The target is a DUF2780 domain-containing protein from Planctomycetales, and the sequence shown may be one domain of it.

Target: MEIVEYLVEELGVSTRQAQGGAGLLLEFTQQRLDSEDFIRVANCLPAISDIIGKAPKIQYRPPRPLREKFSSLFGGLGGLAGLAETFERLGCDKVMIRKFVDAIIRFFRMKGGEEISSMLIHVLK

Starting minibinder: PSPGEREARLQELMRRLREFMRDIAATLRAVNAEMERRGVGDPEAQQKVGGLFYLVRAIRIEVRDQPRAMAVFEEGEREILRIHYDFVANN

Predicted starting complex, target first:
């Protein structure tokens, strides 16, 4: 079962939105899990590297002191808040981001059980 | 948290947000000065301006559901936009 098709069906989004949203959230997960745990997640989704590689890119980088101040106030541009602008460029608002997160957790629960879904919950919630 | 604790957290957020918006404005002024010296089309300076406005948009998303924090943001945003458009009008 392919995660992009699952997200299209579950969320009613376009293929582009599903691919972009999954890429952003899986890249976010990769950055927050250690390598051992991410390998376990990746084993549930062989296409994960391709999906991450196609994620929309953040073209602009704020100066480091300002990124740090944002992080102090709001939990970091590396947090889900830092993805919100890129999700809006996909046509996805904050409510839809939450739906993406919940759907991805459900997908990985189906593929890898509670052990794998718990890793995603820890990172994404 | 108690109502008093929630209010104290909001007031601290508003104070820190105001300071943050001022820091962004100061950074924009510095980048504008750099562009006056090096030329408006300098790719590195344009990247920095883009990064500042990306940050402003990210902040808006974080605070737009809290009217008092949103008001603080809008005050800072107006100043940042004034700095930007004054620079554009003169270059």
């Amino acid at each position: 079962m392919e995660i992009v098709e699952y997200l299209v069906e579950e969320l009613g989004v376009s293929t582009r939105q599903a691919q972009g949203g999954a890429g952003l959230l899986l890249e976010f997960t990769q950055q927050r899990l250690d390598s051992e745990d991410f390998i376990r997640v990746a084993n549930c989704l062989p296409a994960i590297s391709d999906i991450i590689g196609k994620a929309p890119k953040i073209q602009y980088r704020p100066p480091r002191p300002l990124r740090e101040k944002f992080s102090s106030l709001f939990g970091g541009l590396g947090g889900l808040a830092g993805l919100a602008e890129t999700f809006e460029r996909l046509g996805c608002d904050k409510v839809m981001i939450r739906k993406f997160v919940d759907a991805i957790i459900r997908f990985f629960r189906m593929k890898g059980g509670e052990e794998i879904s718990s890793m995603l919950i820890h990172v994404l919630k | 948290p108690s109502p008093g604790e929630r209010e104290a957290r909001l007031q601290e957020l508003m104070r820190r947000l105001r300071e943050f918006m001022r820091d962004i404005a100061a950074t924009l002024r510095a980048v504008n000065a750099e562009m006056e010296r090096r030329g408006v089309g300098d790719p590195e300076a344009q990247q920095k301006v883009g990064g500042l406005f990306y940050l402003v948009r990210a902040i808006r998303i974080e605070v737009r559901d809290q009217p008092r924090a949103m008001a603080v943001f809008e005050e800072g945003e107006r100043e940042i936009l004034r700095i930007h458009y004054d620079f554009v009008a003169n270059n």

All structures and outcomes here come from computed predictions, and no affinity has been measured.

## Mutant 1: Gly51Lys and Leu55Ile

Provided Gly51Lys and Leu55Ile are present, the binder's hold on the target is predicted to loosen. In the binder's second helix, Gly51 grazes the target's Tyr60–Pro62 loop, and Leu55 rests on target Pro62, Leu66 and Phe70. The mutant cannot be placed reliably on the target. The long lysine may crowd the loop, or isoleucine may fit less well, but the effects cannot be separated. The starting design remains the parent.

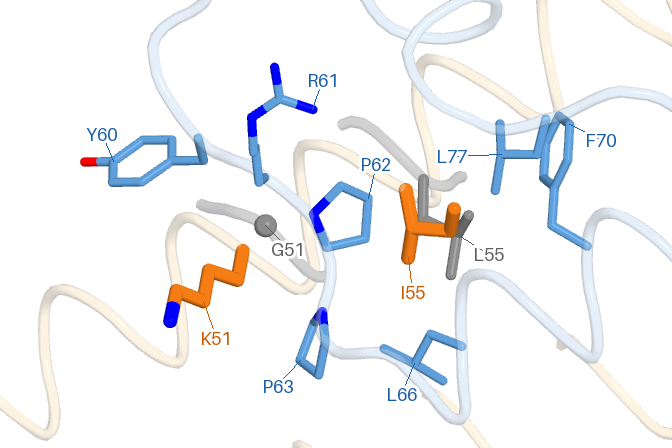
Gly51Lys and Leu55Ile near target Tyr60–Pro63, Leu66 and Phe70, with old side chains gray, new ones orange and target residues blue. Here and below, any dashes link polar atoms that lie close in one sampled model; only those that persist from model to model count as bonds in the text.

## Mutant 2: Arg16Lys

Flagging Arg16Lys: predicted binding is probably indistinguishable from the parent's. Arg16, in the binder's first helix, hydrogen-bonds to target Ser72, including its backbone, and leans on Leu73. Lysine keeps only the Leu73 contact, which suggests that the hydrogen bonds add little. The edit is not kept.

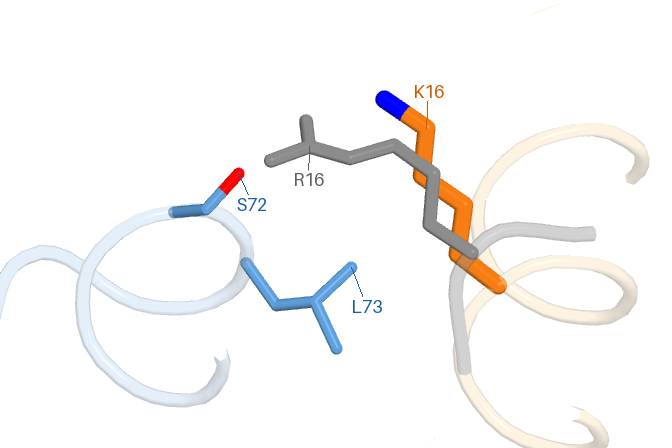
Arg16Lys beside target Ser72 and Leu73.

## Mutant 3: Arg57Tyr

With Arg57Tyr on the binder, predicted affinity decreases relative to the parent. Arg57, in the second helix, lies against target Glu85 and forms a salt bridge with it. The mutant has no dependable bound arrangement to inspect, but uncharged tyrosine cannot make that bridge, a plausible cause of the loss. Arginine stays.

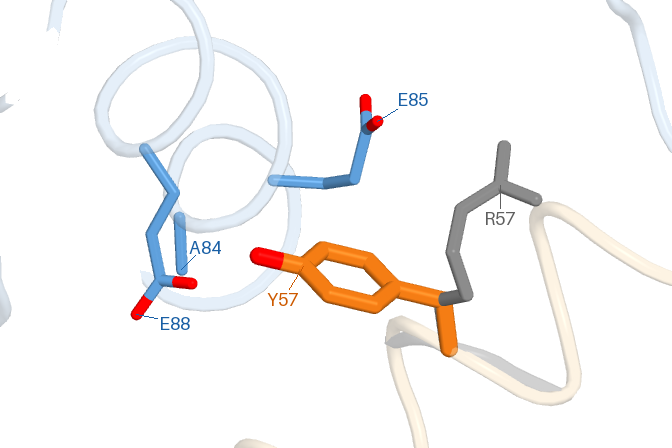
Arg57Tyr laid onto the parent's pose, near target Ala84, Glu85 and Glu88.

## Mutant 4: Phe20Leu

Provided Phe20Leu is present, the binder's modelled grip holds about steady. From the first helix, Phe20 spans target Leu66, Lys69 and Phe70, whereas the smaller leucine reaches only Phe70. Elsewhere, binder Tyr54 gains hydrogen bonds to the backbone of target Ala84 and Glu85, and binder Arg64 loses its salt bridge to Glu88. These shifts may offset one another. The parent keeps phenylalanine.

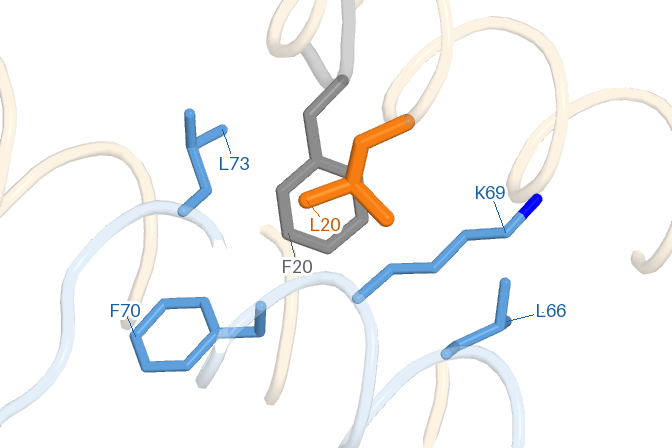
Phe20Leu among target Leu66, Lys69, Phe70 and Leu73.

## Mutant 5: Leu13Ile

Flagging Leu13Ile: probably level with the parent in computed affinity. Leu13, in the binder's first helix, sits against target Leu73. Isoleucine, which branches closer to the backbone, only brushes it, so this hydrophobic contact seems able to slacken at little cost. The edit is dropped.

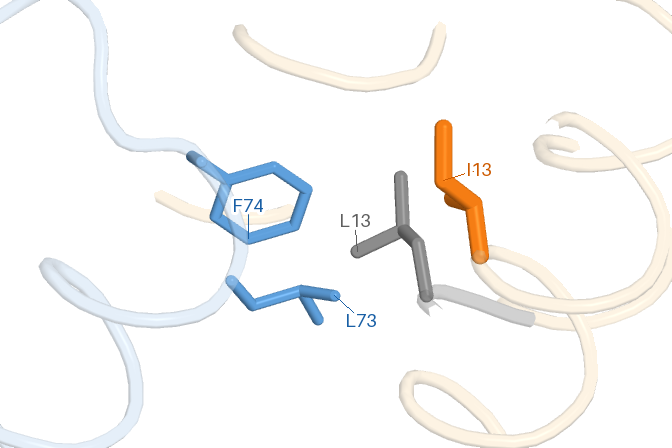
Leu13Ile beside target Leu73 and Phe74.

## Mutant 6: Glu62Met

With Glu62Met on the binder, predicted affinity rises above the parent's. Glu62, in the second helix, holds a charged side chain against target Phe70 and Phe74, with no salt bridge to compensate. Methionine keeps both contacts and extends to target Ala81 and Lys94. A flexible, nonpolar side chain likely suits this aromatic surface because it covers it without burying a charge. This mutant becomes the parent.

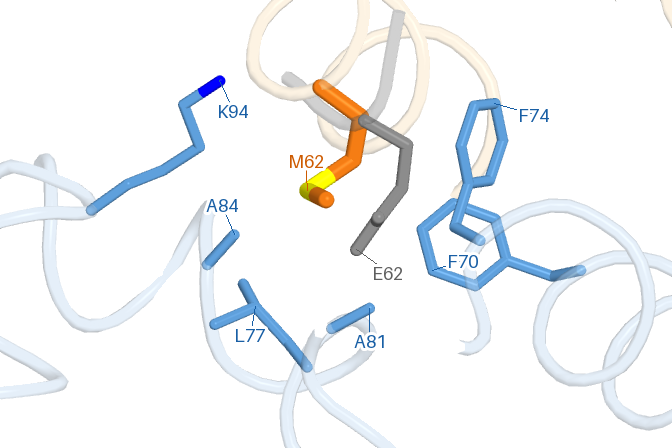
Glu62Met among target Phe70, Phe74, Leu77, Ala81, Ala84 and Lys94.

## Mutant 7: Gly50Val

Provided Gly50Val is present, the binder's hold is expected to weaken. Gly50, in the second helix, just grazes target Tyr60, and valine finds no lasting contact. Binder Tyr54 loses target Pro62, although the first helix gains contacts with target Leu66 and Lys69. The added bulk may disturb how the binder sits by the loop, but the contacts do not settle this. Glycine stays.

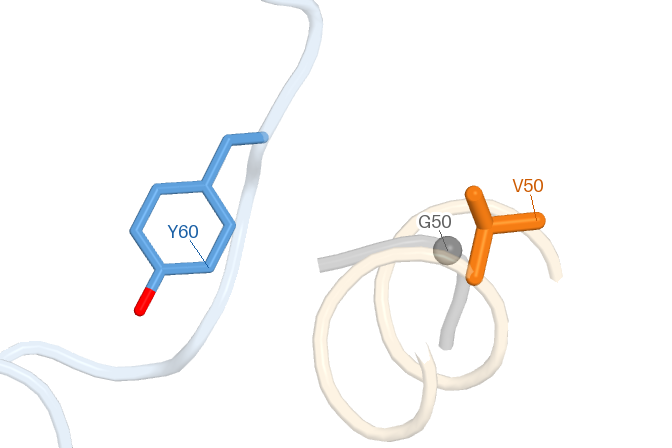
Gly50Val near target Tyr60.

## Mutant 8: Arg57Leu

Flagging Arg57Leu: probably looser than the parent, according to the prediction. Leucine still lies against target Glu85 but cannot form arginine's salt bridge. Together with the tyrosine result, this suggests that binder position 57 contributes through its positive charge. The edit is discarded.

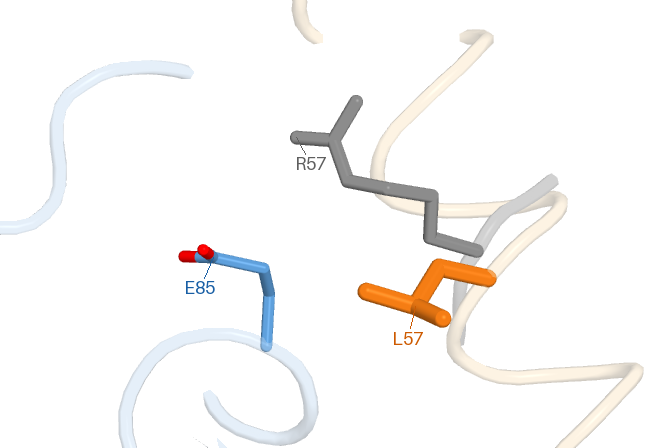
Arg57Leu against target Glu85.

## Mutant 9: Ala58Asn

With Ala58Asn on the binder, predicted affinity climbs far above the parent's. Ala58, in the second helix, simply touches target Phe70. Asparagine settles against target Gly82 and hydrogen-bonds to the backbone of Gly82, Ala84 and Glu85. Its short amide can both donate and accept hydrogen bonds, and satisfying this stretch of backbone likely explains the gain.

Nearby, binder Ile61 gains a backbone hydrogen bond to target Lys94, while binder Met62 loses Phe70. This mutant is the new parent.

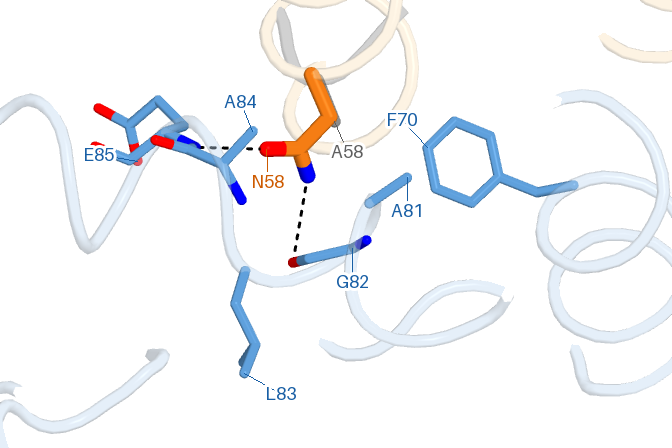
Ala58Asn beside target Phe70 and Ala81–Glu85.

## Mutant 10: Thr27Glu

Provided Thr27Glu is present, the binder's predicted hold stays about the same. Threonine and glutamate both touch target Leu66 from the first helix, and the new charge finds no partner. Binder Tyr54 regains target Pro62, while binder Asn58 loses its hydrogen bond to Gly82. The position appears tolerant, and the parent is unchanged.

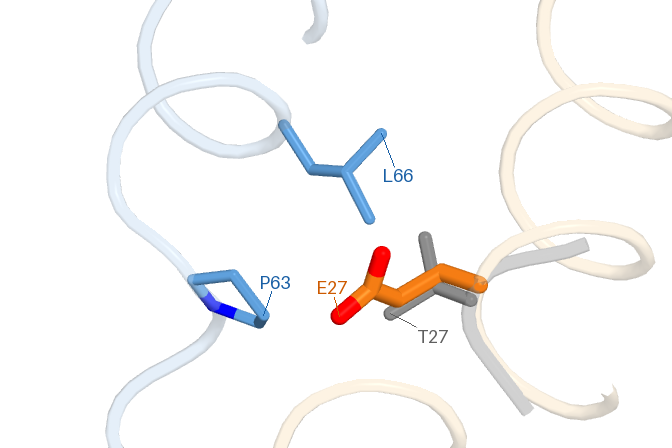
Thr27Glu near target Pro63 and Leu66.

## Mutant 11: Arg57Tyr

Flagging Arg57Tyr, now alongside Met62 and Asn58: modelled binding is probably much looser than the parent's. This time the tyrosine can be placed, and it rests on target Glu85 without a salt bridge. As with leucine, contact alone seems a poor substitute for the charge pair, even with Asn58 next door. Arginine is retained.

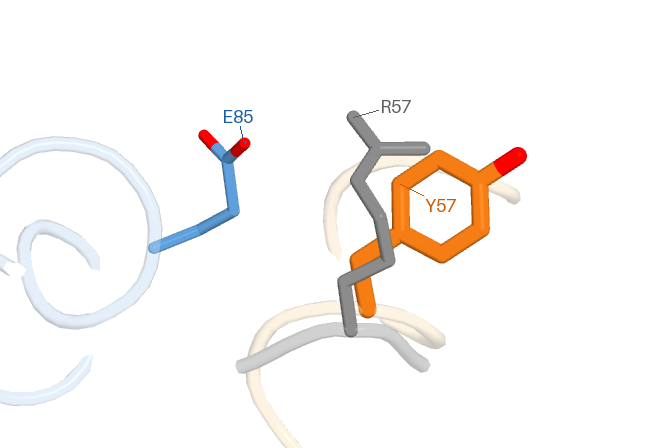
Arg57Tyr against target Glu85.

## Mutant 12: Asp23Glu

With Asp23Glu on the binder, computed affinity roughly matches the parent's. Asp23, in the first helix, forms a salt bridge with target Lys69. The longer glutamate preserves it and also lies along the lysine. Either acid appears to serve, perhaps because lysine is flexible enough to meet both. Aspartate stays.

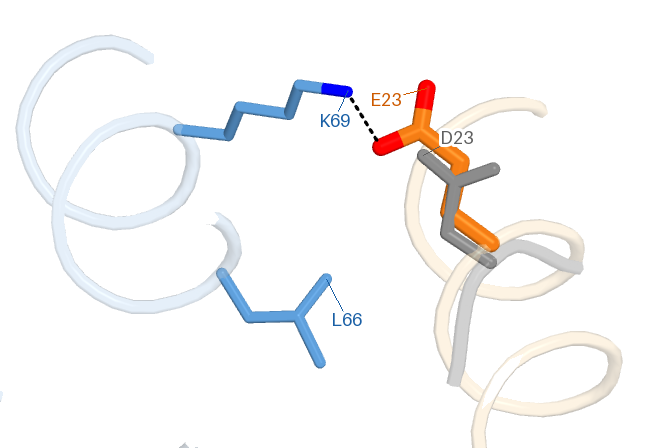
Asp23Glu near target Leu66 and Lys69.

## Mutant 13: Val63Leu

Provided Val63Leu is present, the binder's grip is expected to remain much as it is. Valine and leucine both meet target Phe74 from late in the second helix. The backbone hydrogen bond to target Lys94 merely moves from binder Ile61 to Met62. The larger side chain reaches no new partner, which may be why it brings no benefit. It is not carried forward.

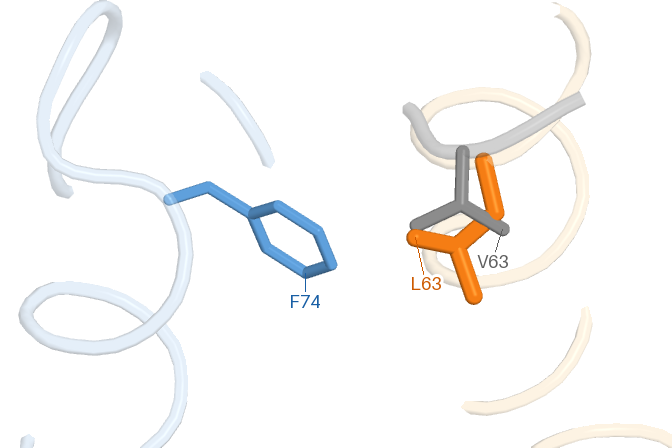
Val63Leu against target Phe74.

## Mutant 14: Gly51Asn

Flagging Gly51Asn: predicted binding is probably tighter than the parent's. Where binder Gly51 only skims the target loop, asparagine hydrogen-bonds to the backbone of Arg61 and nestles against Arg61 and Pro63. Binder Tyr54 also gains contact with target Tyr60 and Arg61, though it loses a hydrogen bond to Thr86. A compact amide seems to fit this gap, engaging the loop's backbone without lysine's length or charge. This mutant becomes the parent.

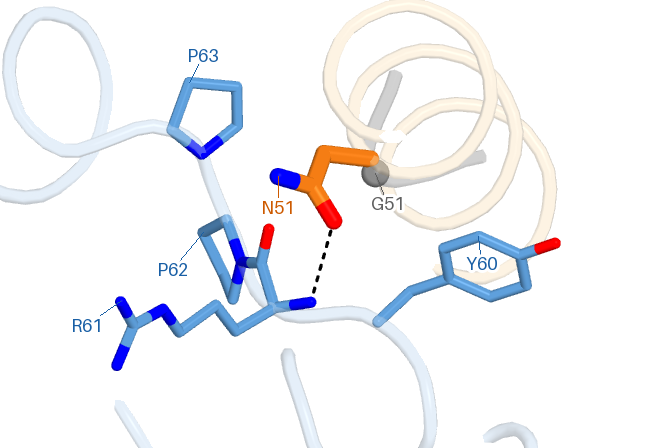
Gly51Asn beside target Tyr60, Arg61, Pro62 and Pro63.

## Mutant 15: Ile61Asn

With Ile61Asn on the binder, predicted affinity falls far below the parent's. Ile61, in the second helix, covers target Ala84, Glu85 and Glu88, and its backbone hydrogen-bonds to Lys94. Asparagine keeps no consistent contact, and more distant binder residues shift too, with Glu19 losing its salt bridge to target Lys69. Despite the acidic neighbors, this site appears to need nonpolar bulk, likely to cover the alanine and the hydrocarbon parts of the glutamates. Isoleucine stays.

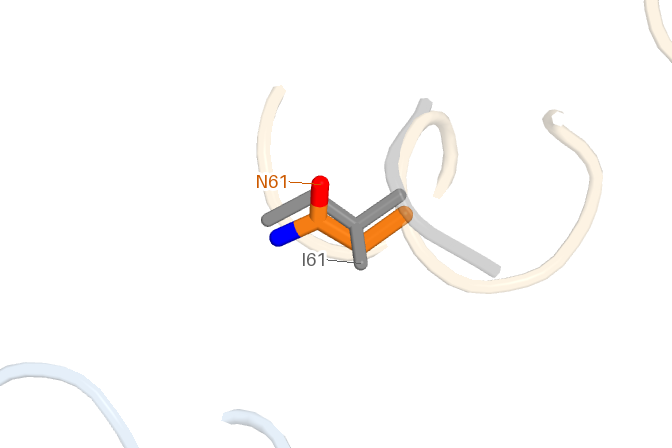
Ile61Asn with the parent laid onto the mutant's pose, where no target residue is close enough to be drawn.

## Mutant 16: Ile59Glu and Met62Ala

Provided Ile59Glu and Met62Ala are present, the binder's hold is predicted to loosen sharply. In the parent's second helix, Ile59 sits on target Phe70 and Phe74, while Met62 reaches Phe74, Leu77, Ala81 and Lys94. No trustworthy pose emerges for the mutant. Placing a charge against the rings and shortening the methionine could each spoil this hydrophobic patch, and their shares are unknown. Neither edit is kept.

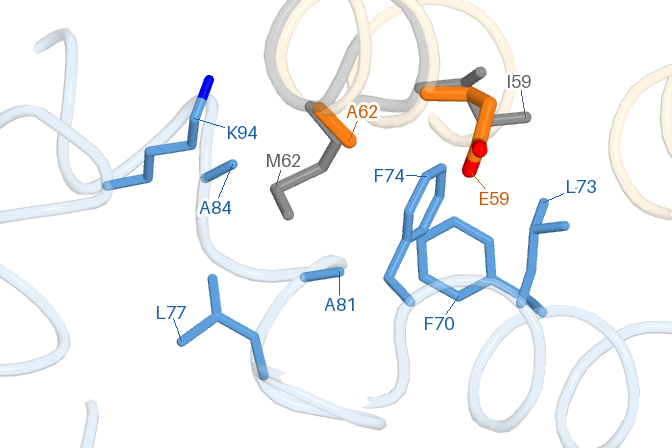
Ile59Glu and Met62Ala laid onto the parent's pose, near target Phe70, Leu73, Phe74, Leu77, Ala81, Ala84 and Lys94.

## Mutant 17: Leu13Phe and Thr27Glu

Flagging Leu13Phe with Thr27Glu: probably tighter than the parent in the model. Binder Phe13 meets target Leu73 and Phe74, as leucine does in this parent, but offers a broader, aromatic face. Binder Glu27 rests on target Leu66, which threonine by now only grazes. Between them in the first helix, Arg16 recovers its contacts with target Ser72 and Leu73, while binder Asn51 loses Pro63.

Thr27Glu alone makes little difference on an earlier parent, which hints at a role for phenylalanine, but neither edit is isolated on this one. Both pass into the new parent.

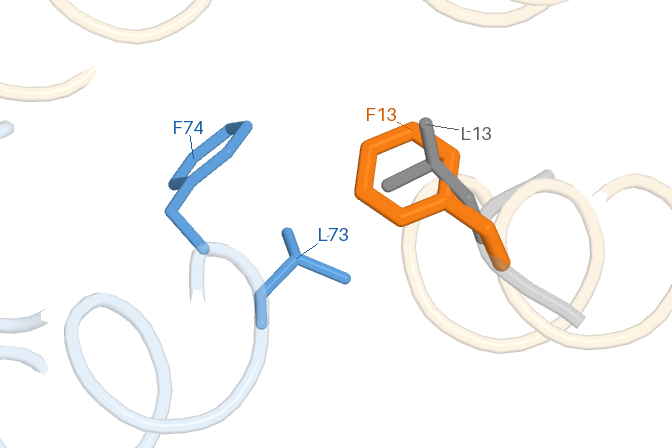
Leu13Phe against target Leu73 and Phe74.

## Mutant 18: Asn58Pro

With Asn58Pro on the binder, computed affinity drops steeply relative to the parent. Asn58 touches target Phe70 and Gly82 and hydrogen-bonds to the backbone of Ala84 and Glu85. Proline touches Tyr60 and Gly82 but makes no such bonds, and binder Gln47 loses its hydrogen bond to the backbone of target Gln59. The missing amide likely matters, and proline may also distort the second helix. Asparagine stays.

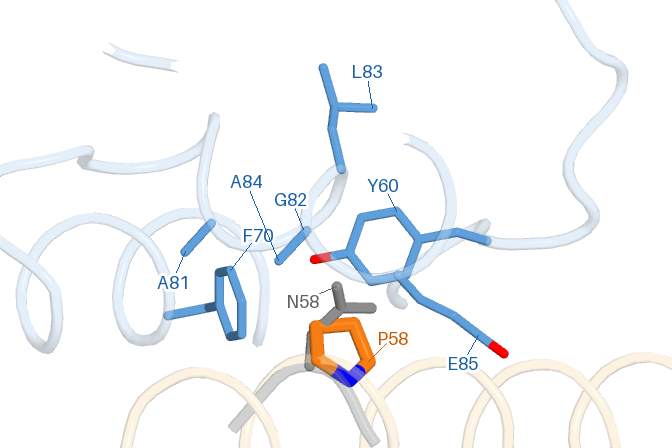
Asn58Pro near target Tyr60, Phe70 and Ala81–Glu85.

## The final design

The best design overall is mutant 17, carrying Leu13Phe, Thr27Glu, Gly51Asn, Ala58Asn and Glu62Met. It is predicted to bind far better than the start, with a confidently modelled interface.

Final sequence: PSPGEREARLQEFMRRLREFMRDIAAELRAVNAEMERRGVGDPEAQQKVGNLFYLVRNIRIMVRDQPRAMAVFEEGEREILRIHYDFVANN

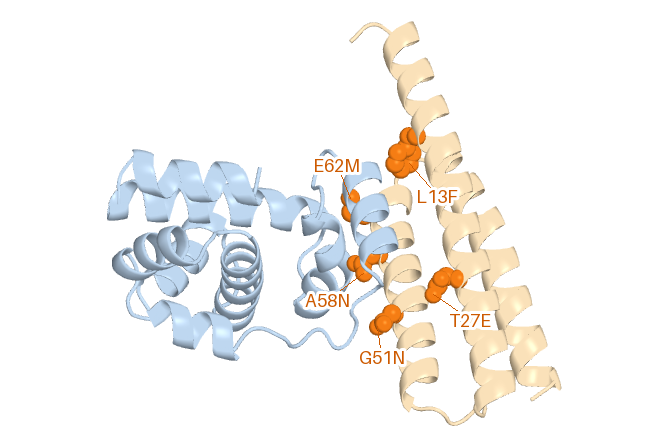
The final complex, with the target pale blue, the binder pale orange and side chains that differ from the start as orange spheres.

## What this target wants

The predictions favor a second helix that combines nonpolar coverage with well-placed polar groups. Binder Leu55, Ile59, Met62 and Val63 cover the hydrophobic surface around target Phe70 and Phe74, and Ile61 supplies bulk against Ala84, Glu85 and Glu88. Asparagine is favored at binder positions 51 and 58, where it reaches the target backbone at Arg61 and at Ala84–Glu85. Position 57 appears to need a positive charge, here arginine, opposite target Glu85.

The first helix looks more forgiving. The predictions accept hydrophobic side chains at binder positions 13 and 20, arginine or lysine at 16, and either acid at 23 opposite target Lys69. They favor Phe13 and Glu27 as a pair.

They disfavor valine at binder position 50, uncharged replacements at 57, proline at 58, asparagine at 61 and glutamate at 62. The combinations of Lys51 with Ile55 and of Glu59 with Ala62 are also best avoided, although their individual effects remain unresolved.